# Fitting a helical minibinder to a DUF4279 protein

Our target is a DUF4279 domain-containing protein from Alphaproteobacteria, and the sequence here may cover just one domain of it. The site is a set of strands where aromatic and aliphatic side chains lie among charged ones, together with neighbouring loops.

Target sequence: MAKRKLNEDDKGEPRRVDVQLLIRHPTMNPAEITAALGIEPLISLGVGQPRRGFNGKLLGGTYRFTAWRHSIRYELSAQWFADKITMLVDRLLPHEAFLLNLRATGGKAEISVTFFSDGHLGDNVPIETLAKMADLQLDFGIECFVVPQSDSLHRSVELD

Our starting minibinder, 78 residues long: MDEDEELTEEDLQEVFEILVKMGREILKKKGKGKNSDKIALEFAVAKYYFLRDSQATKKDLDDFLEEFAEAMKKALKK

Backbone model:
């Protein structure tokens, strides 16, 4: 079977995948998550705190649950995204007790992969990595966005 | 008109497309060239994640879009 020439046919623009750990909890302070995992979040919103917009403006009310997001962006020109999932999962293995307690107390944790592409993407997550995720009680989330096209299909606007 | 109604997945997908398009327009007018799509995507994704995580309502989304449109107008004058 021919497995050698695919990269030569790919003219591909850079592709982005975000590999993420998402945590929500009805009562846990997000600083406890950061301290327990030793991972700095991209987004850290505490249950009971005033809700604020991305510009700092008060939105009214308080957060109904803690929302915590760690996110690592990868451009796929040089690395496969399944390896990045495995790396994140392996980083979490020492924190099994924390993650089990998180879910036991009403929280949820998820490895989330978000794709941003105008073409085909794919990879294989090894069964060993999936088994580790199950042991750590991590959900697996997948989100794919087709990035709106730029000028490459310009002609069709005038013909219709 | 339920302003406290939570955003749906469809709402979020529509917002993401709007953010990407607006970001591209800003960067083209600022002359960023071939990096404009990457930068627009980074901008849109960051705002998208915040909207998903912040327990946003439909009212929050409307306010966000108005603020974003104003921010774009200011950026385009520079």
């Amino acid at each position: 079977m021919a497995k050698r020439k695919l990269n030569e046919d790919d003219k591909g623009e850079p592709r982005r995948v975000d590999v993420q750990l998402l945590i929500r909890h009805p009562t846990m302070n997000p600083a406890e998550i950061t301290a327990a995992l030793g991972i700095e979040p991209l987004i850290s919103l505490g249950v009971g705190q005033p809700r604020r917009g991305f510009n700092g403006k008060l939105l009214g009310g308080t957060y109904r649950f803690t929302a915590w997001r760690h996110s690592i962006r990868y451009e796929l020109s040089a690395q496969w995204f399944a390896d990045k999932i495995t790396m994140l999962v392996d980083r979490l293995l020492p924190h099994e007790a924390f993650l089990l307690n998180l879910r036991a107390t009403g929280g949820k944790a998820e490895i989330s992969v978000t794709f941003f592409s105008d073409g085909h993407l794919g990879d294989n997550v090894p069964i060993e990595t999936l088994a580790k995720m199950a042991d750590l009680q991590l959900d697996f989330g997948i989100e794919c966005f087709v990035v709106p096209q730029s000028d490459s299909l310009h002609r069709s606007v005038e013909l219709d | 008109m339920d302003e406290d109604e939570e955003l749906t997945e469809e709402d979020l997908q529509e917002v993401f497309e709007i953010l990407v398009k607006m970001g591209r327009e800003i960067l083209k007018k600022k002359g960023k060239g071939k990096n404009s799509d990457k930068i627009a995507l980074e901008f849109a994704v960051a705002k998208y994640y915040f909207l998903r995580d912040s327990q946003a309502t439909k009212k929050d989304l409307d306010d966000f879009l108005e603020e974003f449109a104003e921010a774009m107008k200011k950026a385009l004058k520079k």

The binder has three helices. From helix 1, F16 rests on target F116 and F145. Helix 2 runs across the strands and reaches the target loop around F54, which helix 3 also meets.

All the structures and binding effects we discuss are computed, not measured. We compare each variant with the parent, meaning the best design up to that point.

## Variant 1: K28L, R52E, E67P

We begin with a replacement in each helix. Binder K28 only grazes target D151, binder R52 forms a salt bridge with target E143, and binder E67 forms one with target K57.

The modelled interface deteriorates sharply, and the binder sits differently. Its E52 now pairs with target R24 and R69, while its L28 and P67 have no steady partners. Both the charge reversal and a proline, which lacks the backbone hydrogen a helix needs, are plausible causes.

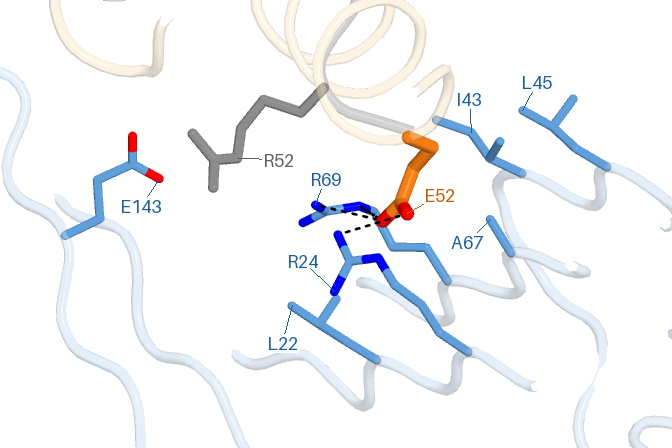
R52E near target R24, R69 and E143, with the old side chain gray, the new one orange and target residues blue. In every panel, a dashed line is a polar contact in that particular model; the text follows the consensus of the predictions, so the two can differ.

## Variant 2: A56G, E67K

Back in the starting design, loop residue A56 brushes target R51, and binder E67 pairs with target K57.

The predicted effect is negative. The glycine still brushes target R51, but the lysine makes no lasting contact, and binder F64 leaves target F54. Turning an attraction to target K57 into a possible repulsion likely contributes.

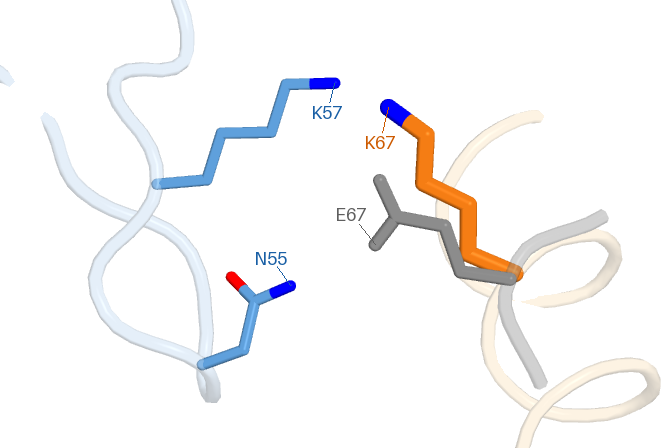
E67K beside target N55 and K57.

## Variant 3: V45I, Y49F

Now look at the middle of helix 2. Binder V45 lies against target R16 and F116, while binder Y49 hydrogen-bonds to target D18 and Q20.

Here the modelled interface deteriorates. Isoleucine keeps valine's partners, and phenylalanine preserves the ring's packing but cannot make the hydrogen bonds. The missing hydroxyl is the natural suspect, although the pair cannot prove it.

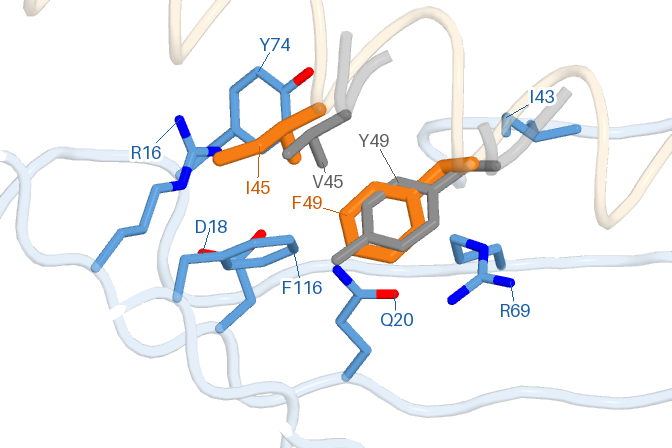
Y49F and V45I among target R16, D18, Q20 and F116.

## Variant 4: L41F, Y49V

Binder L41 also contacts target R16 and F116. We replace it along with Y49, whose ring covers target D18, Q20 and R69.

The predicted effect is negative, and the binder shifts. Its F41 meets target F116 and V147, while its V49 reaches only target R69. Valine is probably too short and too nonpolar to serve this patch.

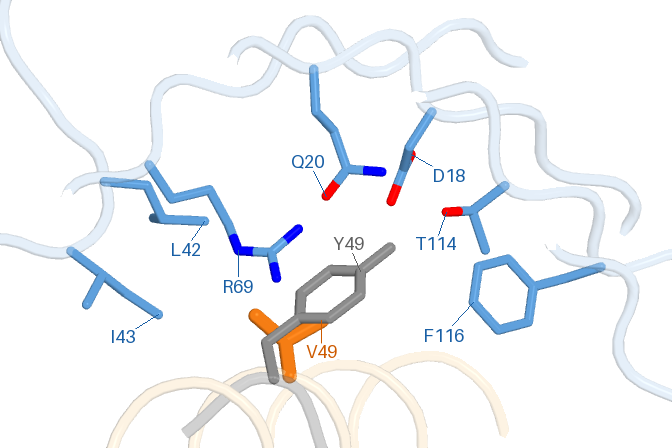
Y49V with target D18, Q20 and R69.

## Variant 5: D37L, T57K

Early in helix 2, binder D37 sits near another acid, target E13. Binder T57, in a loop, has no regular partner.

The modelled interface improves, and this becomes our parent. Binder L37 rests on target P14, and binder K57 lies against target R51 despite their like charges. Binder F50 also gains target L45, though helix 1 loses contacts with target P148. Trading repulsion for nonpolar contact at binder position 37 may explain the gain, but neither replacement is tested alone.

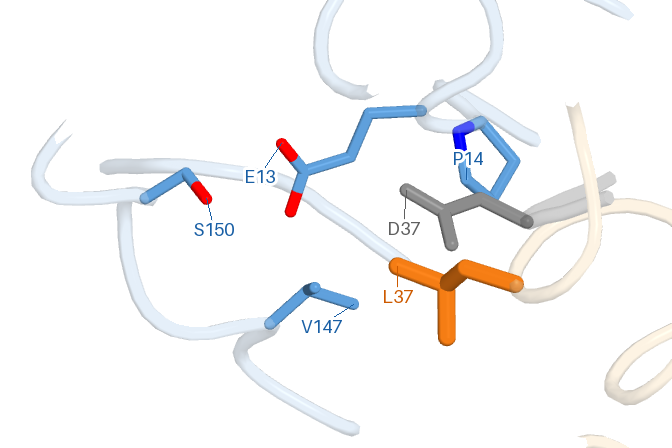
D37L near target E13, P14 and V147.

## Variant 6: L51I, R52K, E70K

In this parent, L51 touches target F54 and E70 skims target N55. Binder R52 pairs with target E143, and its backbone hydrogen-bonds to target R24.

The predicted effect is neutral, so we keep the parent. Isoleucine retains target F54, and binder K52 retains the salt bridge, while binder K70 has no stable contact. Preserving the chemistry at binder positions 51 and 52 appears sufficient.

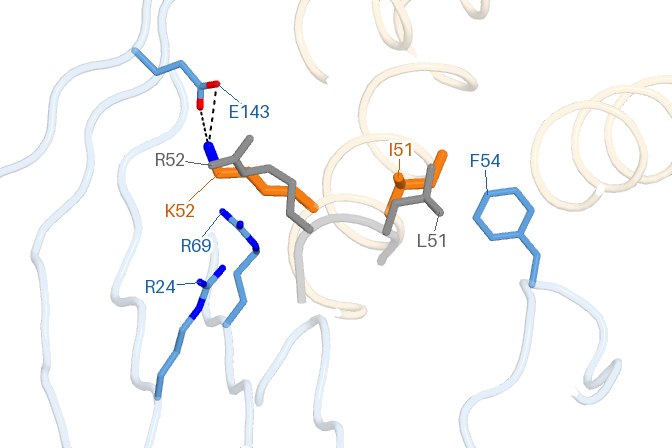
R52K and L51I with target R24, F54 and E143.

## Variant 7: F50W, L51N

These binder neighbours both lean on target F54, and F50 also meets target L45, R52 and G53.

We get a strongly negative predicted effect. Tryptophan adds a hydrogen bond to the backbone of target R52, but binder N51 and F64 both lose touch with target F54. A bulkier ring beside a small polar residue may disturb the nonpolar packing around this loop.

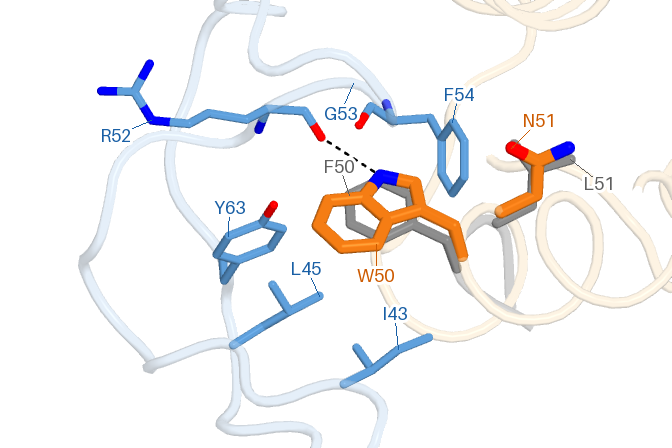
F50W and L51N beside target L45, R52, G53 and F54.

## Variant 8: K38R, D53L, E67Q

Binder K38 and D53 form salt bridges with target E75 and R69, respectively. In the current parent, E67 hydrogen-bonds to the backbone of target F54 and N55.

With these replacements the modelled interface deteriorates. Both salt bridges disappear: binder R38 lies near the like-charged target R16, and binder L53 offers only packing. Binder Q67 keeps the bond to target F54 but not N55. The cost may be spread across these polar losses.

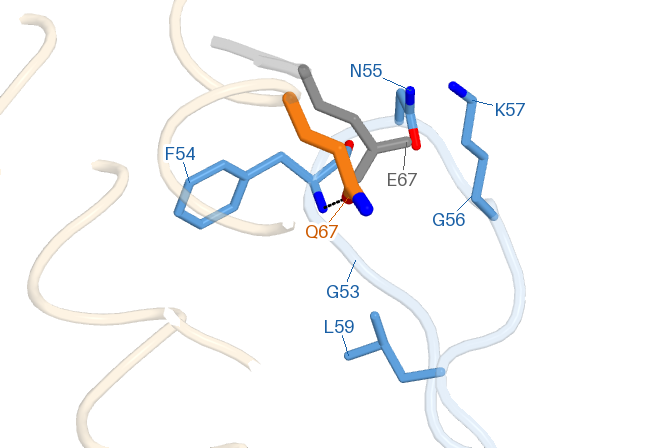
E67Q against target G53, F54 and N55.

## Variant 9: E42D, A46V, D63V

Binder E42 pairs with target R73, and binder D63 with target K57. Binder A46, in helix 2, makes no sustained contact.

The predicted effect is positive, and we carry all three forward in a new parent. The shorter D42 bridges to both target R16 and R73. Binder V46 reaches target L42, and binder V63 trades the salt bridge for packing against target L59. Better charge pairing and added nonpolar contact could each help, and we cannot divide the credit.

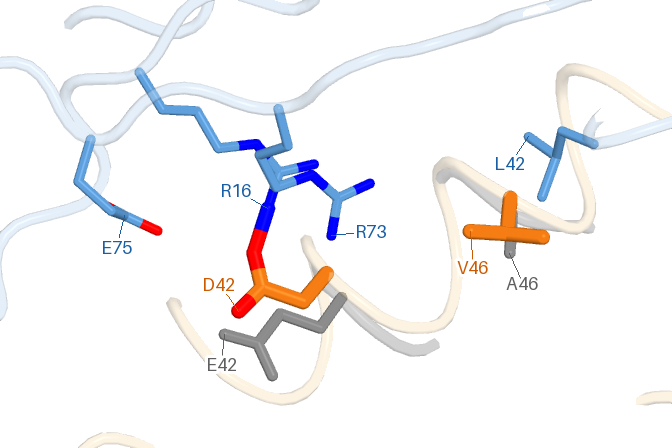
E42D and A46V with target R16, L42, R73 and E75.

## Variant 10: V45A, K77S, K78Q

Binder V45 touches target R16 and F116, while the binder's two terminal lysines have no fixed partners.

The modelled interface holds steady, and the parent stays. Alanine keeps only target F116, and the new tail remains free. Binder Y49 gains target T114 but loses its bond to target Q20, suggesting that this bond is dispensable.

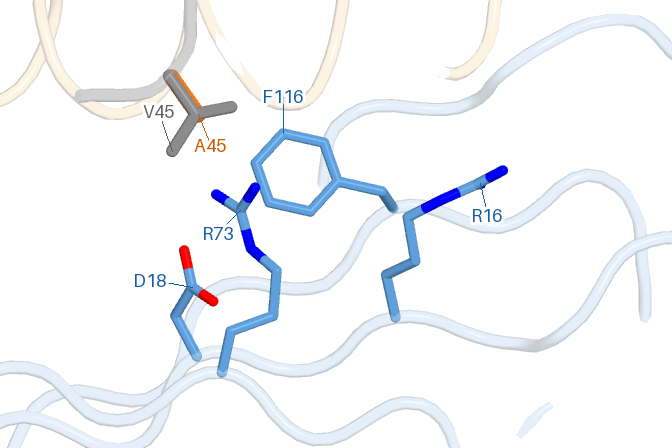
V45A near target R16 and F116.

## Variant 11: G23A, R24K, L51I

In helix 1 of the parent, neither G23 nor R24 engages the target consistently. Binder L51 rests on target F54.

There is little predicted effect, and nothing is carried forward. Binder A23 and K24 stay out of contact, and isoleucine again keeps target F54. This seems a conservative exchange accompanied by two peripheral ones.

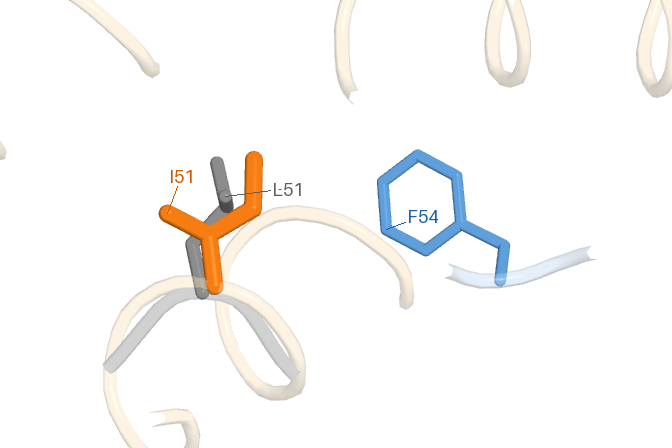
L51I next to target F54.

## Variant 12: V45A, F50Y

We return to binder V45, against target R16 and F116, and binder F50, against target L45 and the F54 loop.

The modelled interface is about as good as the parent's, which we retain. Alanine keeps target F116. Tyrosine preserves the ring's contacts and adds hydrogen bonds to target Y63 and the backbone of target R52 and G53. Perhaps those bonds only repay the cost of taking polar groups out of water.

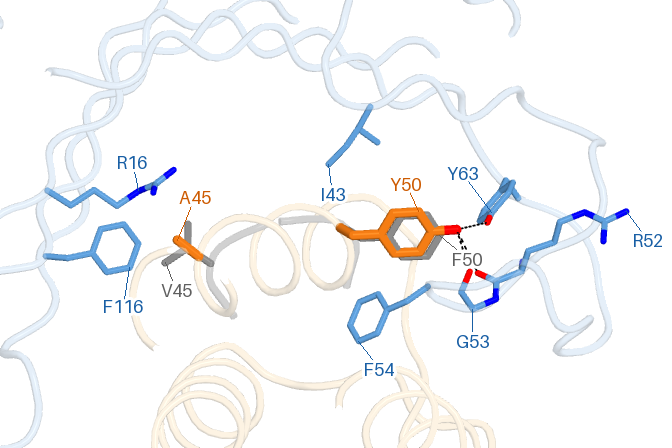
F50Y and V45A with target R52, G53, Y63 and F116.

## Variant 13: R24K, F50Y

Now the same replacement of binder F50, on the target's F54 loop, accompanies one at the unengaged binder R24.

The predicted effect is neutral, leaving the parent in place. Tyrosine bonds to target Y63 and the backbone of target R52, while the lysine stays free. In two settings, then, extra hydrogen bonds bring no computed advantage.

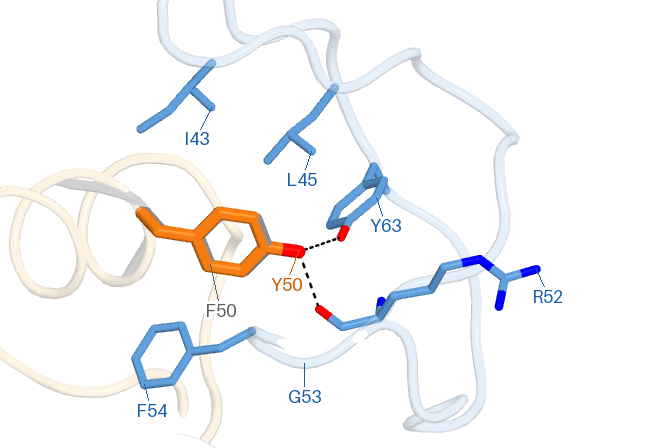
F50Y among target L45, R52, F54 and Y63.

## Variant 14: R24K, V45A

This pairing changes binder R24, with no steady partner, and binder V45, which meets target R16 and F116.

We see no appreciable change in the modelled interface and keep the parent. Alanine again holds only target F116, and binder Y49 again picks up target T114. That adjustment may offset the smaller side chain.

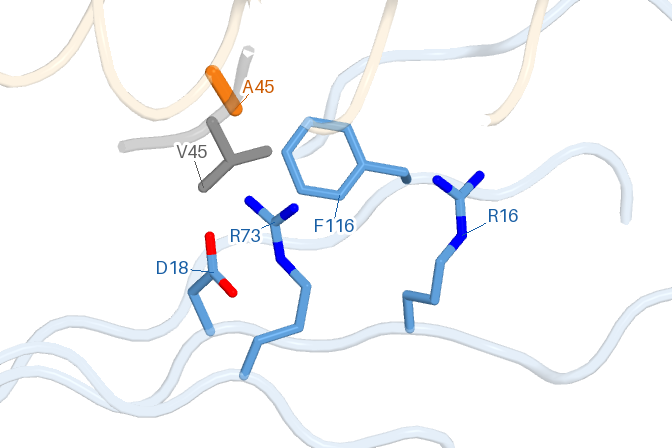
V45A with target R16, D18 and F116.

## Variant 15: K47M, A71D

Binder K47 lies along target F54, and binder A71, in helix 3, just reaches target N55.

The predicted effect is negligible, so the parent stands. Methionine keeps target F54, and aspartate hydrogen-bonds to target N55. Around target F54, binder V46 gains contact while binder L51 and F64 lose it. The gains and losses apparently balance.

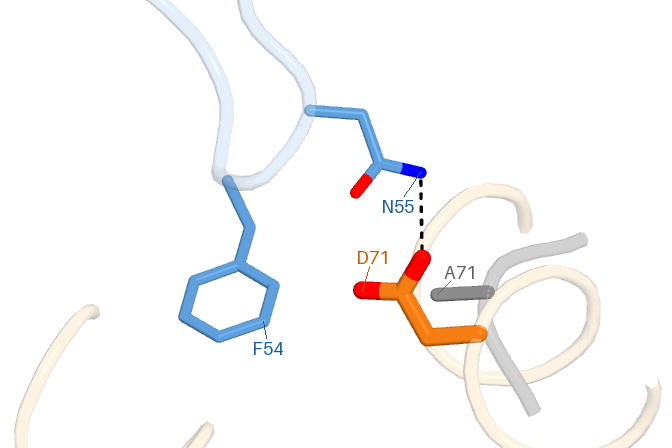
A71D beside target F54 and N55.

## Variant 16: L51P, E67I

Both positions face one target loop: binder L51 touches its F54, and binder E67 hydrogen-bonds to its backbone.

The modelled interface deteriorates greatly, and the binder moves. Proline makes no steady contact, while isoleucine touches target F54 and N55 without the hydrogen bonds. A distorted helix 2 and the lost polar anchoring are both likely contributors.

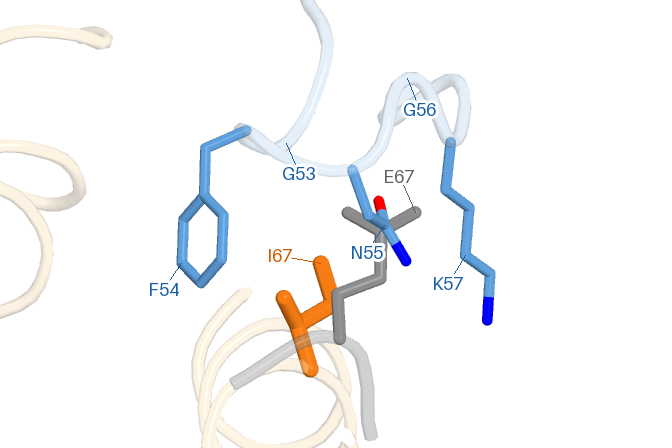
E67I against target G53, F54 and N55.

## Variant 17: F16Q, V63R, F68M

Here we replace three nonpolar binder residues: F16 on target F116 and F145, V63 on target L59, and F68 on target F54.

Their predicted effect is negative, with a shift in the binder's position. Glutamine keeps only target F145, arginine approaches the like-charged target K57, and methionine finds no lasting partner. Reduced packing and added repulsion probably share the blame.

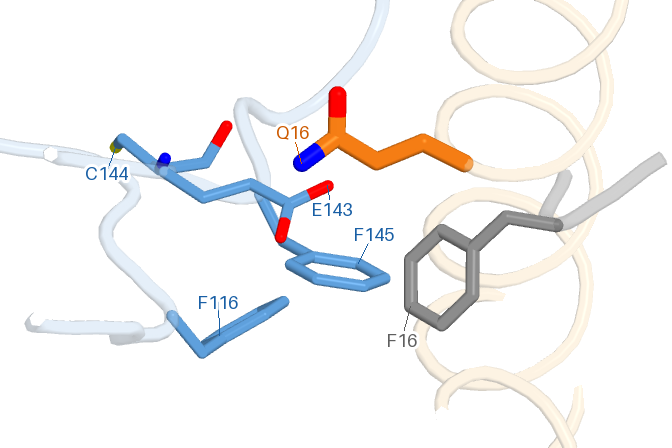
F16Q near target F116 and F145.

## Variant 18: L41E, R52Y, D60N

In the parent, L41 only brushes target F116 and V147. Binder R52 and D60 form salt bridges with target E143 and R51, respectively.

A large deterioration of the modelled interface follows, and the binder is displaced. Its E41 and Y52 make only glancing contacts, and its N60 holds target R51 by a hydrogen bond. Losing both salt bridges is a plausible explanation.

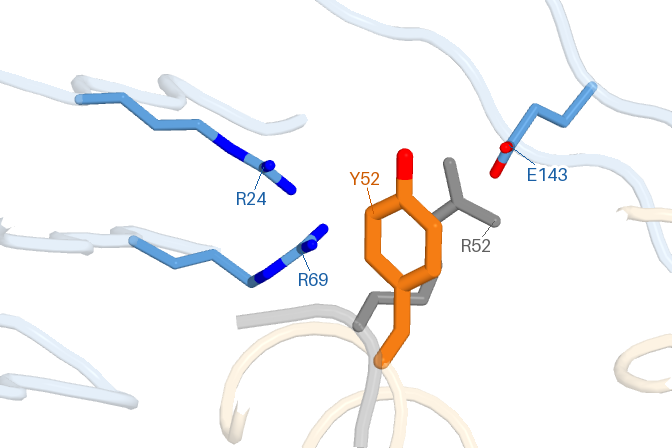
R52Y among target R24, R69 and E143.

## Variant 19: Y49S, L51F

Binder Y49 hydrogen-bonds to target D18 and Q20 and lies against target R69. Binder L51 meets target F54.

The predicted effect is negative. Serine contacts only target R69, and phenylalanine fails to keep target F54. A hydroxyl alone seems a poor substitute for tyrosine, whose ring supplies both reach and packing.

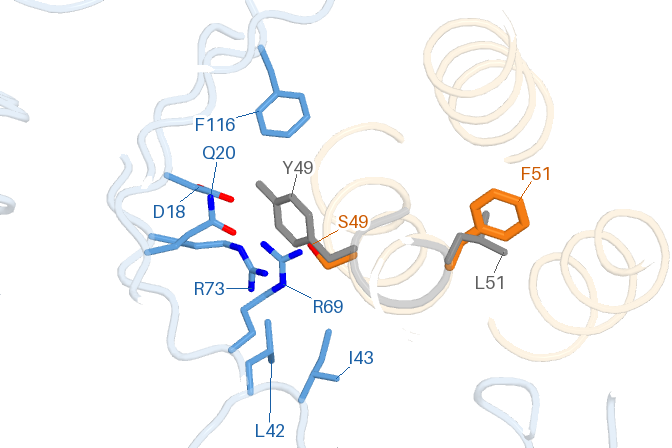
Y49S and L51F with target D18, Q20 and R69.

## The design with D37L, E42D, A46V, T57K and D63V

The best design overall is variant 9, which inherits the replacements of variant 5. Its modelled interface improves on the starting one and is predicted with confidence.

Final sequence: MDEDEELTEEDLQEVFEILVKMGREILKKKGKGKNSLKIALDFAVVKYYFLRDSQAKKKDLDVFLEEFAEAMKKALKK

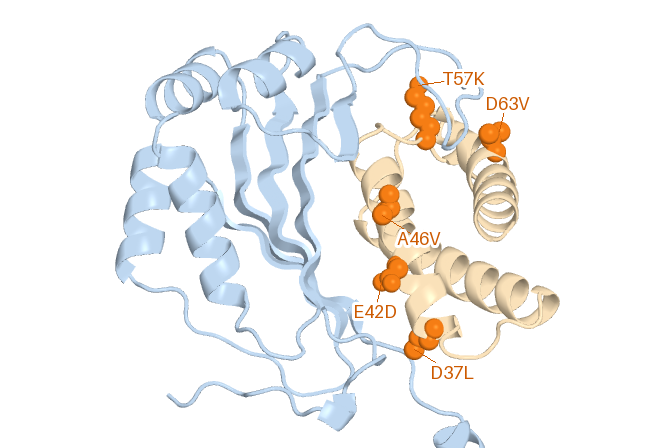
The whole final complex, with the target pale blue, the binder pale orange and side chains that differ from the start as orange spheres.

## What this target wants from a binder

Because the replacements always come in groups, our lessons about single positions are inferences. Over the strands, the predictions favor an aromatic binder F16 against target F116 and F145, and a tyrosine at binder position 49 reaching target D18. They also favor complementary charges: binder K38 opposite target E75, binder D42 at target R16 and R73, binder D53 at target R69, and arginine or lysine at binder position 52 for target E143.

Around the target's F54 loop, they favor phenylalanine or tyrosine at binder position 50 and leucine or isoleucine at 51, with binder D60 facing target R51 and binder E67 bonding to the loop's backbone. Aliphatic side chains at binder positions 37, 46 and 63 accompany the predicted gains, meeting target V147, L42 and L59 in the final model. Binder position 45 tolerates alanine, and extra hydrogen bonds from positions 50 and 71 bring no evident benefit.

The predictions argue against putting proline inside the contacting helices, removing the binder's Y49 or E67, or giving up salt bridges to target E143, E75 and R69. What they reward is added nonpolar contact with those polar anchors left in place.